# Shaping a minibinder against a Polaribacter DUF4252 protein

The target was a DUF4252 domain-containing protein from an unclassified Polaribacter. Its site was a largely hydrophobic stretch of strands, bordered by helices and loops bearing aromatic and charged side chains.

Target sequence: MKKAFLVFVVLFLSSSIHSQHSGIGDDHFKQVEREIKIDIDETIFPKVNTNTYMSGKPKSLFLSALVENSYMNGKSKMLKFFYDKKFDKKEEKMIASKKVFSIEGTINKDGIDFVNKNYCIQYNEKSTIMITTLLEVEADAEYKGMLEKIVQSVVEKN

Starting minibinder, 87 residues: MSRISEEARRRIREDLAELRFMLLLLLIFVYLEGEEDDEEEIMEEIKREFVERFFGGNPEILNDPDFRRLRRSVKPLYRKMKRIFSN

Computed backbone of the complex, before any changes:
């Protein structure tokens, strides 16, 4: 009887189907895993995920992404997102021949003030690099300078 | 009707990095500006705010498989942020 052969063929096909399903999601999620070139001291700002760095001393965050959105559209979305009056420091400038727009405000959590600074950086005609940073206001001034240099490195290296 | 919905799904797939970045921004702001510390309530508020800000209040985006995957992927980052920024 050929029942054992039939069972073997069915099990083989099931394995192939499972193998296909396990690989399906990789292509369109690769854009969220795209690393951005950066000069950052990970002993001060530990990496916690792709393009994401956080520290508790000082309380700080650095987040970046390469996004498929023009500079003008990205700037427009930032203005809409950061509409609250506390985001009152806006700047647009050229860094290394690239347009950079930023919005800064202060956020209070449980008596701790954080400076939040957000950037839209021209990458090419269709894409921008978005950056957000947090730093507790009472952190030593050197940490603010470090974050600014880290942002500068992203503009220069990408 | 289904063509419009299919194009919206395609745009979600093409814009995943932007969507993730905006989810993380909302997570940061809801955590920092909110009085609530409960993860489930914060995630519900993020869903509400995201739909309001980016999809004109259209809740169908919440059921998109890629958007669900993005929301699940940011939960561990929320937990790390809460731990790192806690006293």
């Amino acid at each position: 009887m050929k029942k054992a052969f039939l069972v073997f063929v069915v099990l083989f096909l099931s394995s192939s189907i499972h193998s296909q399903h396990s690989g399906i999601g990789d292509d369109h999620f690769k854009q969220v895993e795209r690393e951005i070139k950066i000069d950052i001291d990970e002993t001060i700002f530990p990496k916690v995920n792709t393009n994401t760095y956080m520290s508790g001393k000082p309380k700080s965050l650095f987040l970046s992404a390469l996004v498929e959105n023009s500079y003008m559209n990205g700037k427009s979305k930032m203005l809409k997102f950061f509409y609250d009056k506390k985001f009152d420091k806006k700047e647009e400038k050229m860094i290394a021949s690239k347009k950079v727009f930023s919005i800064e405000g202060t956020i209070n959590k449980d008596g701790i003030d954080f400076v939040n600074k957000n950037y839209c950086i021209q990458y090419n005609e269709k894409s921008t690099i978005m950056i957000t940073t947090l730093l507790e206001v009472e952190a030593d001034a050197e940490y603010k300078g470090m974050l600014e240099k880290i942002v500068q490195s992203v503009v220069e290296k990408n | 009707m289904s063509r419009i919905s299919e194009e919206a799904r395609r745009r979600i797939r093409e814009d995943l990095a932007e969507l993730r970045f905006m989810l993380l921004l909302l997570l940061i702001f809801v955590y920092l500006e909110g009085e609530e510390d409960d993860e489930e309530e914060i995630m519900e508020e993020i869903k509400r705010e995201f739909v309001e800000r980016f999809f004109g209040g259209n809740p169908e985006i919440l059921n998109d498989p890629d958007f669900r995957r993005l929301r699940r992927s940011v939960k561990p980052l929320y937990r790390k942020m809460k731990r790192i920024f806690s006293n």

Binder helix 1 lay across the strands, helix 2 touched target Phe81, and helix 4 reached from target Phe29 to Met54 and Phe114. Each variant was made from the template, the best design up to that point. All structures and outcomes here were computed, not measured.

## Helix 1 and its flanking contacts

The first variant, D15N with R53E, was predicted to be harmless, ranking about level with the start. Binder position 15 stayed peripheral. Binder Arg53 had hydrogen-bonded to the backbone of target Phe81, whereas Glu53 only grazed target Val10, so that bond seemed dispensable. Neither change was kept.

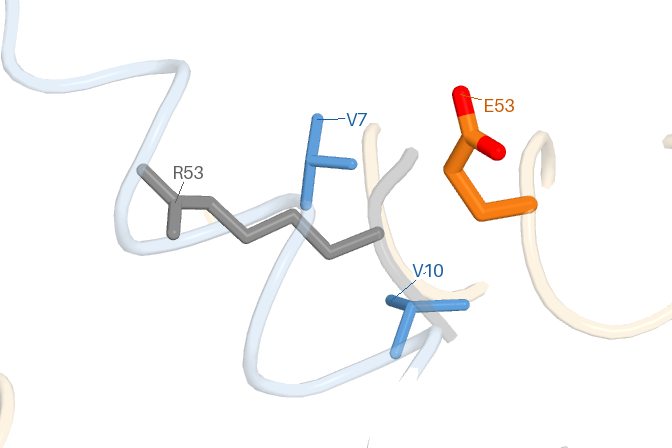
R53E near target Val7 and Val10, with the old binder superimposed on the new pose; close-ups show the old side chain gray, the new one orange and target residues blue. Dashes in these pictures mark polar contacts in a single prediction; some don't hold up in repeat predictions, and the text doesn't count them.

L26W with F29Q also ranked about the same and was set aside. Binder Trp26 retained target Phe81 and added Lys2 and Phe5. Binder Gln29 gave up target Phe82, Phe87 and Ile107, but met Lys85 and hydrogen-bonded to Asn116. The gains may have offset the lost aromatic packing.

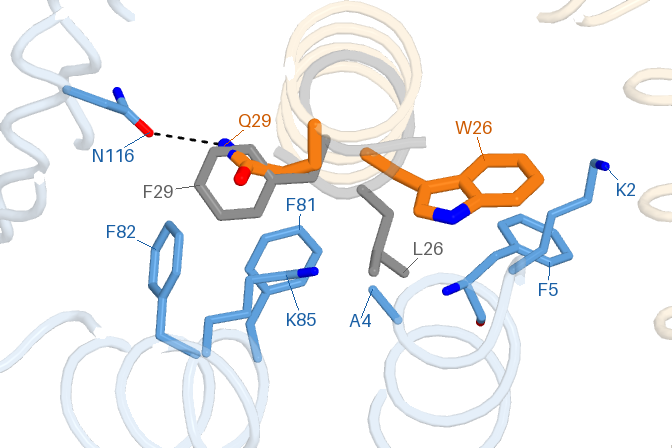
F29Q and L26W with target Lys2, Phe5, Phe81, Phe82, Lys85 and Asn116.

Pairing F21Y with S86T was predicted to be harmless, and the template stood. Binder Tyr21 preserved most of the phenylalanine's strand contacts and added hydrogen bonds to target Thr132 and the Ile131 backbone, perhaps just repaying the cost of burying a hydroxyl. Binder position 86 made no lasting contact in either form.

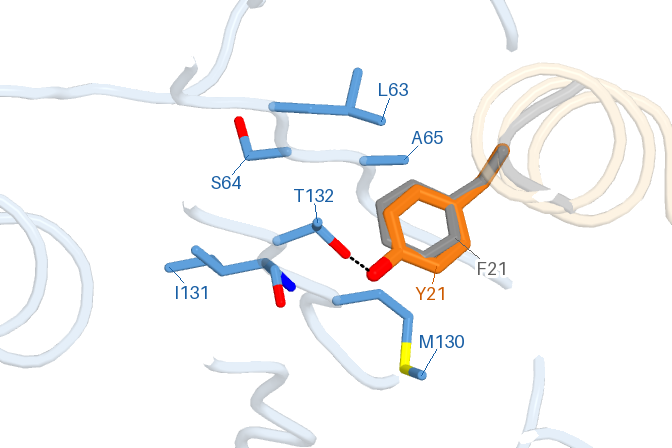
F21Y among target Leu63, Ser64, Ala65, Met130, Ile131 and Thr132.

E18Q with F21I ranked far worse. Binder Gln18 lost the glutamate's salt bridge to target Lys77 and hydrogen bond to Asn69, bonding to Ser16 instead. The shorter, beta-branched binder Ile21 kept target Leu63 and Ala65 but no longer reached Met130 through Thr132, and the binder shifted. Either loss could have been responsible.

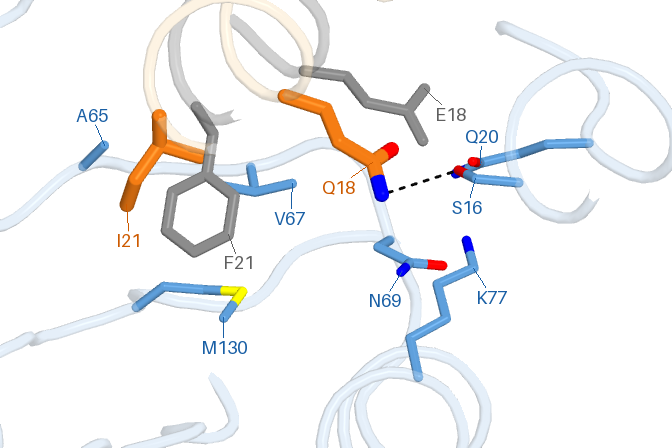
E18Q and F21I with target Ser16, Ala65, Asn69, Lys77 and Met130, the old binder overlaid on the new pose.

The combination of L32E and R69N was predicted to be very harmful. Binder Leu32 had nestled among target Ile107, Lys109, Phe114 and Leu134; glutamate only brushed Asn108 and Lys109, and the pose moved. Since binder position 69 still met target Phe29, the likelier cause was putting a charge into a hydrophobic patch.

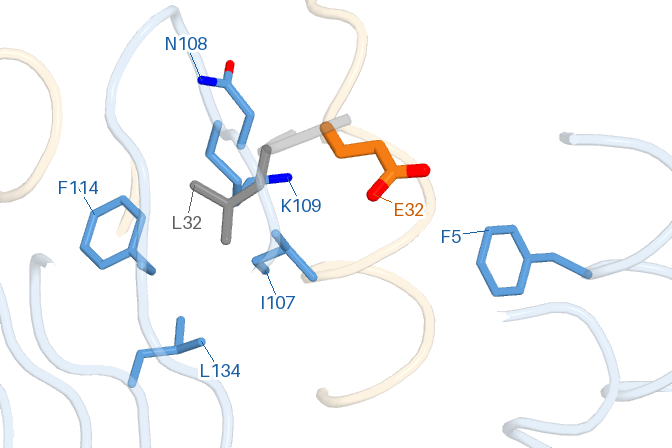
L32E with target Ile107, Asn108, Lys109, Phe114 and Leu134.

## Around target Phe81 and Met130

F29R with S73Q ranked better and became the template. Binder Arg29 kept the phenylalanine's contacts with target Phe81, Phe82 and Phe87, let go of Ile107 and Asn116, and formed a salt bridge to Asp84, although the target's positive Lys86 lay close. Arginine can lay its long side chain against rings while presenting a charge at their edge, which plausibly suited this spot. Binder Gln73 only skimmed target Phe29, but its contribution was not tested separately.

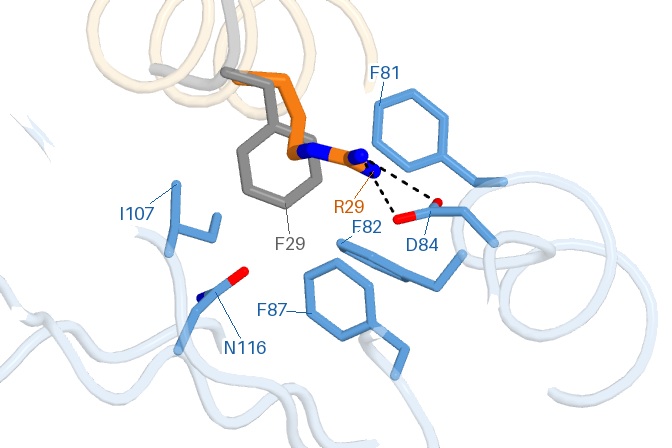
F29R beside target Phe81, Phe82, Asp84 and Phe87.

Against this template, R20L with M22Y ranked about level and was not retained. Binder position 20 rested on target Val32 either way. Where binder Met22 had touched target Met130, Tyr22 also reached Lys77 and Phe81 and hydrogen-bonded to the Met78 backbone. The contacts did not explain why this brought no gain.

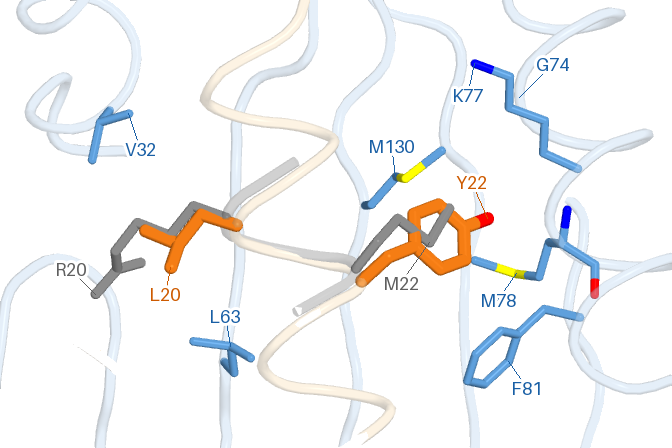
M22Y and R20L with target Val32, Lys77, Met78, Phe81 and Met130.

F21M with I84L was predicted to be harmless, leaving the template in place. Despite a shifted pose, binder Met21 held target Leu63, Ala65 and Met130, while binder Leu84 added target Gly56. A ring at binder position 21 thus appeared optional; flexible methionine reached target Met130, as isoleucine had not.

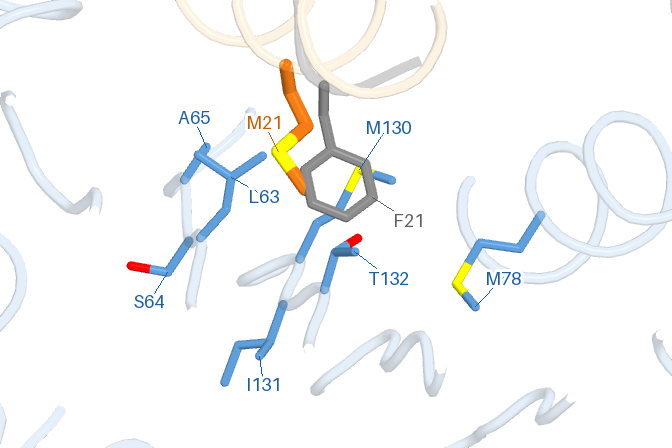
F21M among target Leu63, Ala65, Met78, Met130 and Thr132.

L16A with M22F was predicted to be helpful, and both changes were carried forward. Binder Phe22 extended from target Met130 onto Lys77, Met78 and Phe81, while binder Ala16 largely withdrew from the leucine's contacts with target His28, Phe29 and Gln31. Fuller hydrophobic packing by the ring was a plausible cause. However, the earlier tyrosine variant had covered similar ground without benefit, so the absent hydroxyl or the accompanying changes may have mattered.

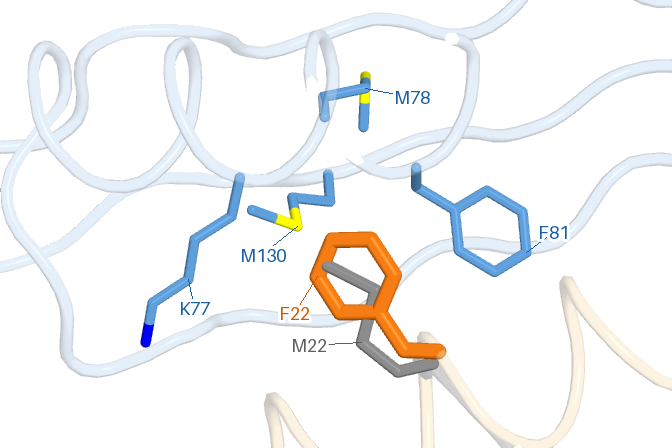
M22F with target Lys77, Met78, Phe81 and Met130.

## Helices 2 and 4 and the rim of the site

M81L with F85L ranked about the same as the new template and was not adopted. Binder Leu81 stayed on target Met54. Binder Leu85 kept target Lys59 and Phe114 but lost Ser60 and Leu134 as the pose adjusted. This end of helix 4 seemed to accept a smaller hydrophobic side chain.

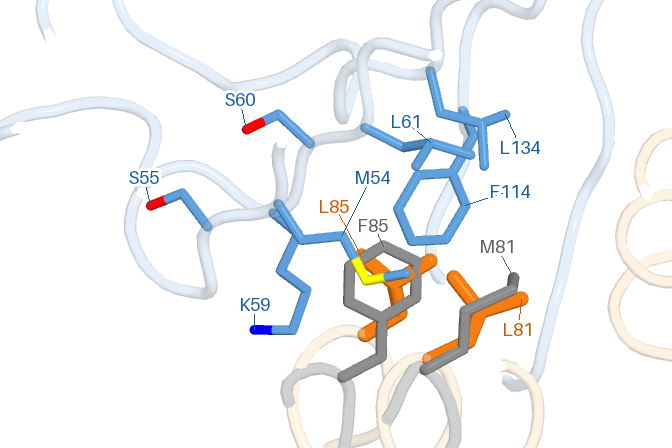
F85L and M81L near target Met54, Lys59, Ser60, Phe114 and Leu134.

The variant carrying R13M and F54I ranked far worse. Binder Arg13 had leaned on target His28, and binder Phe54 on target Phe81; neither replacement held a stable contact. Losing the packing against either target ring could have explained the drop.

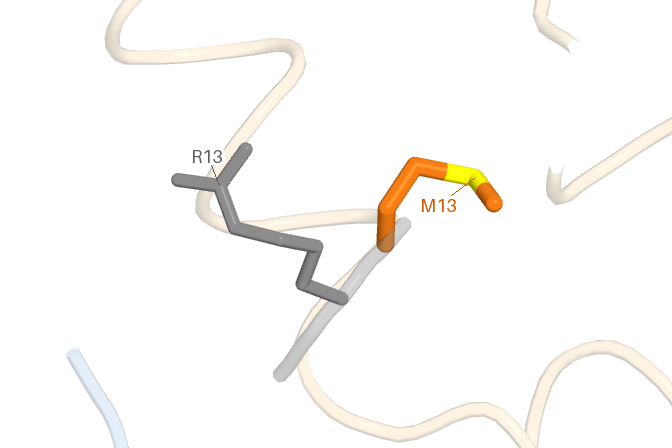
R13M, with the old binder overlaid on the new pose and no target residue near enough to draw.

P76K with I84E was predicted to be harmless and left the template unchanged. Binder position 76 remained out of contact. Binder Glu84 still lay against target Met54 and traded contact with Ser55 for a hydrogen bond to the Gly56 backbone. Unlike binder position 32, this spot accommodated a carboxylate, perhaps because it offered a polar partner.

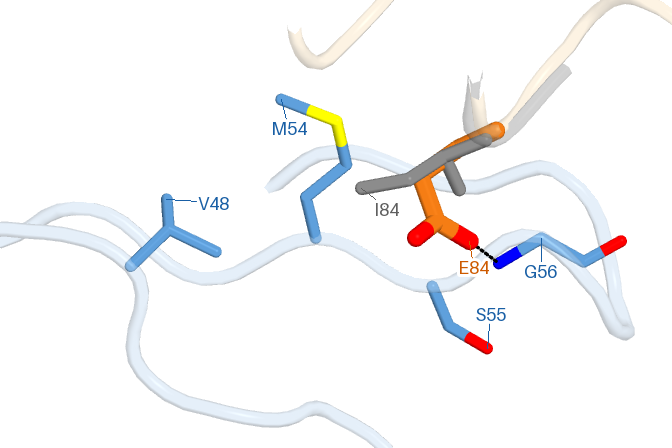
I84E beside target Val48, Met54, Ser55 and Gly56.

Together, R29A and D66P were predicted to be strongly harmful. Binder Ala29 reached neither the target's phenylalanine cluster nor its Asp84. Binder Pro66 scarcely met target Phe29, the pose changed, and binder Arg69 lost a salt bridge to target Asp26. Removing the arginine side chain was probably costly, though proline, lacking a backbone NH, may also have disturbed helix 4.

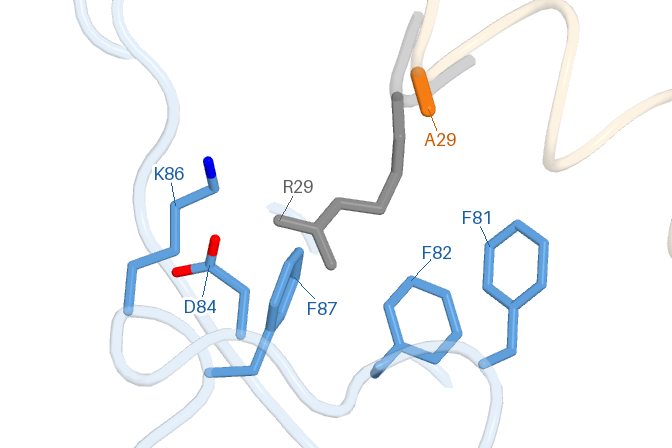
R29A with target Phe81, Phe82, Asp84, Lys86 and Phe87.

E33N with F54L ranked far worse as well. Binder Asn33 replaced a salt bridge to target Lys86 with a hydrogen bond and lost contact with Ile107. Binder Leu54 left target Phe81 for Phe12. Both variants lacking binder Phe54 had fallen sharply, which suggested that its ring mattered, although neither isolated it.

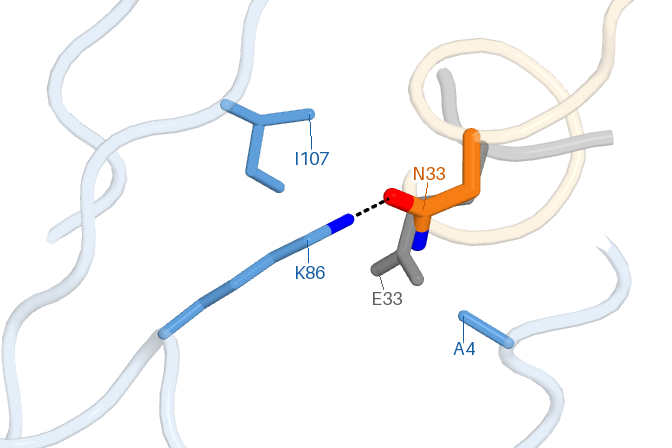
E33N near target Ala4, Lys86 and Ile107.

L26I with D66L made little difference to the ranking and was not kept. Binder Ile26 still touched target Phe81, and binder Leu66 still touched target Phe29. Binder Asp66 therefore seemed replaceable, pointing to Ala29 or to proline itself as the source of the earlier drop.

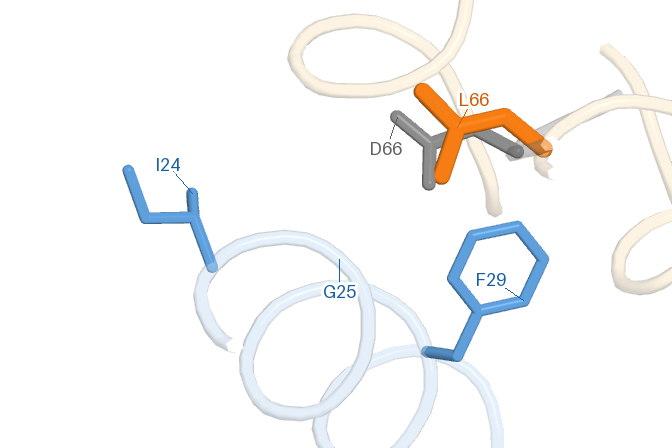
D66L beside target Ile24, Gly25 and Phe29.

## The whole interface

The best design carried L16A, M22F, F29R and S73Q. It ranked better than the start, and its interface was predicted with confidence.

Final sequence: MSRISEEARRRIREDAAELRFFLLLLLIRVYLEGEEDDEEEIMEEIKREFVERFFGGNPEILNDPDFRRLRRQVKPLYRKMKRIFSN

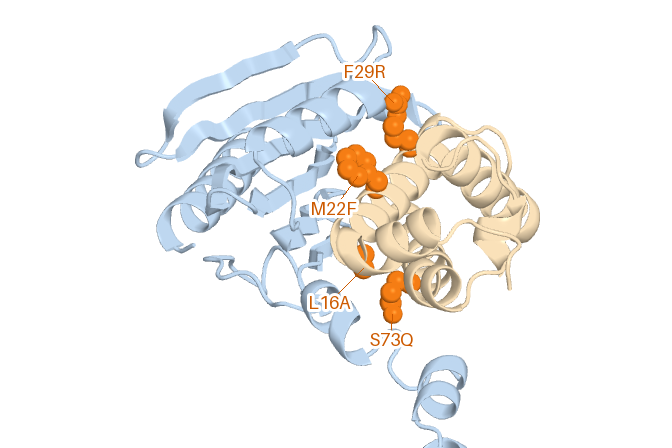
The final complex, with the target pale blue, the binder pale orange and side chains that differ from the start as orange spheres.

The predictions favored a hydrophobic face on helix 1. Binder position 21 accepted phenylalanine, tyrosine or methionine, all spanning target Leu63 to Met130, and binder Leu32 covered the patch around target Ile107 and Phe114. Binder Leu24, Leu25 and Ile28 lay between them but were never varied. Around target Phe81, the preferred arrangement had phenylalanines at binder positions 22 and 54 and an arginine at 29 that also reached target Asp84.

At the rim, the favored designs kept binder Glu18 and Glu33 opposite target Lys77 and Lys86, and binder Arg13 against target His28. Binder positions 26, 53, 81, 84 and 85 tolerated the replacements tried. With the caution that changes always came in pairs, the predictions argued against a carboxylate at binder position 32, isoleucine at 21, alanine at 29, an aliphatic residue at 54, proline at 66, and giving up those charged rim residues.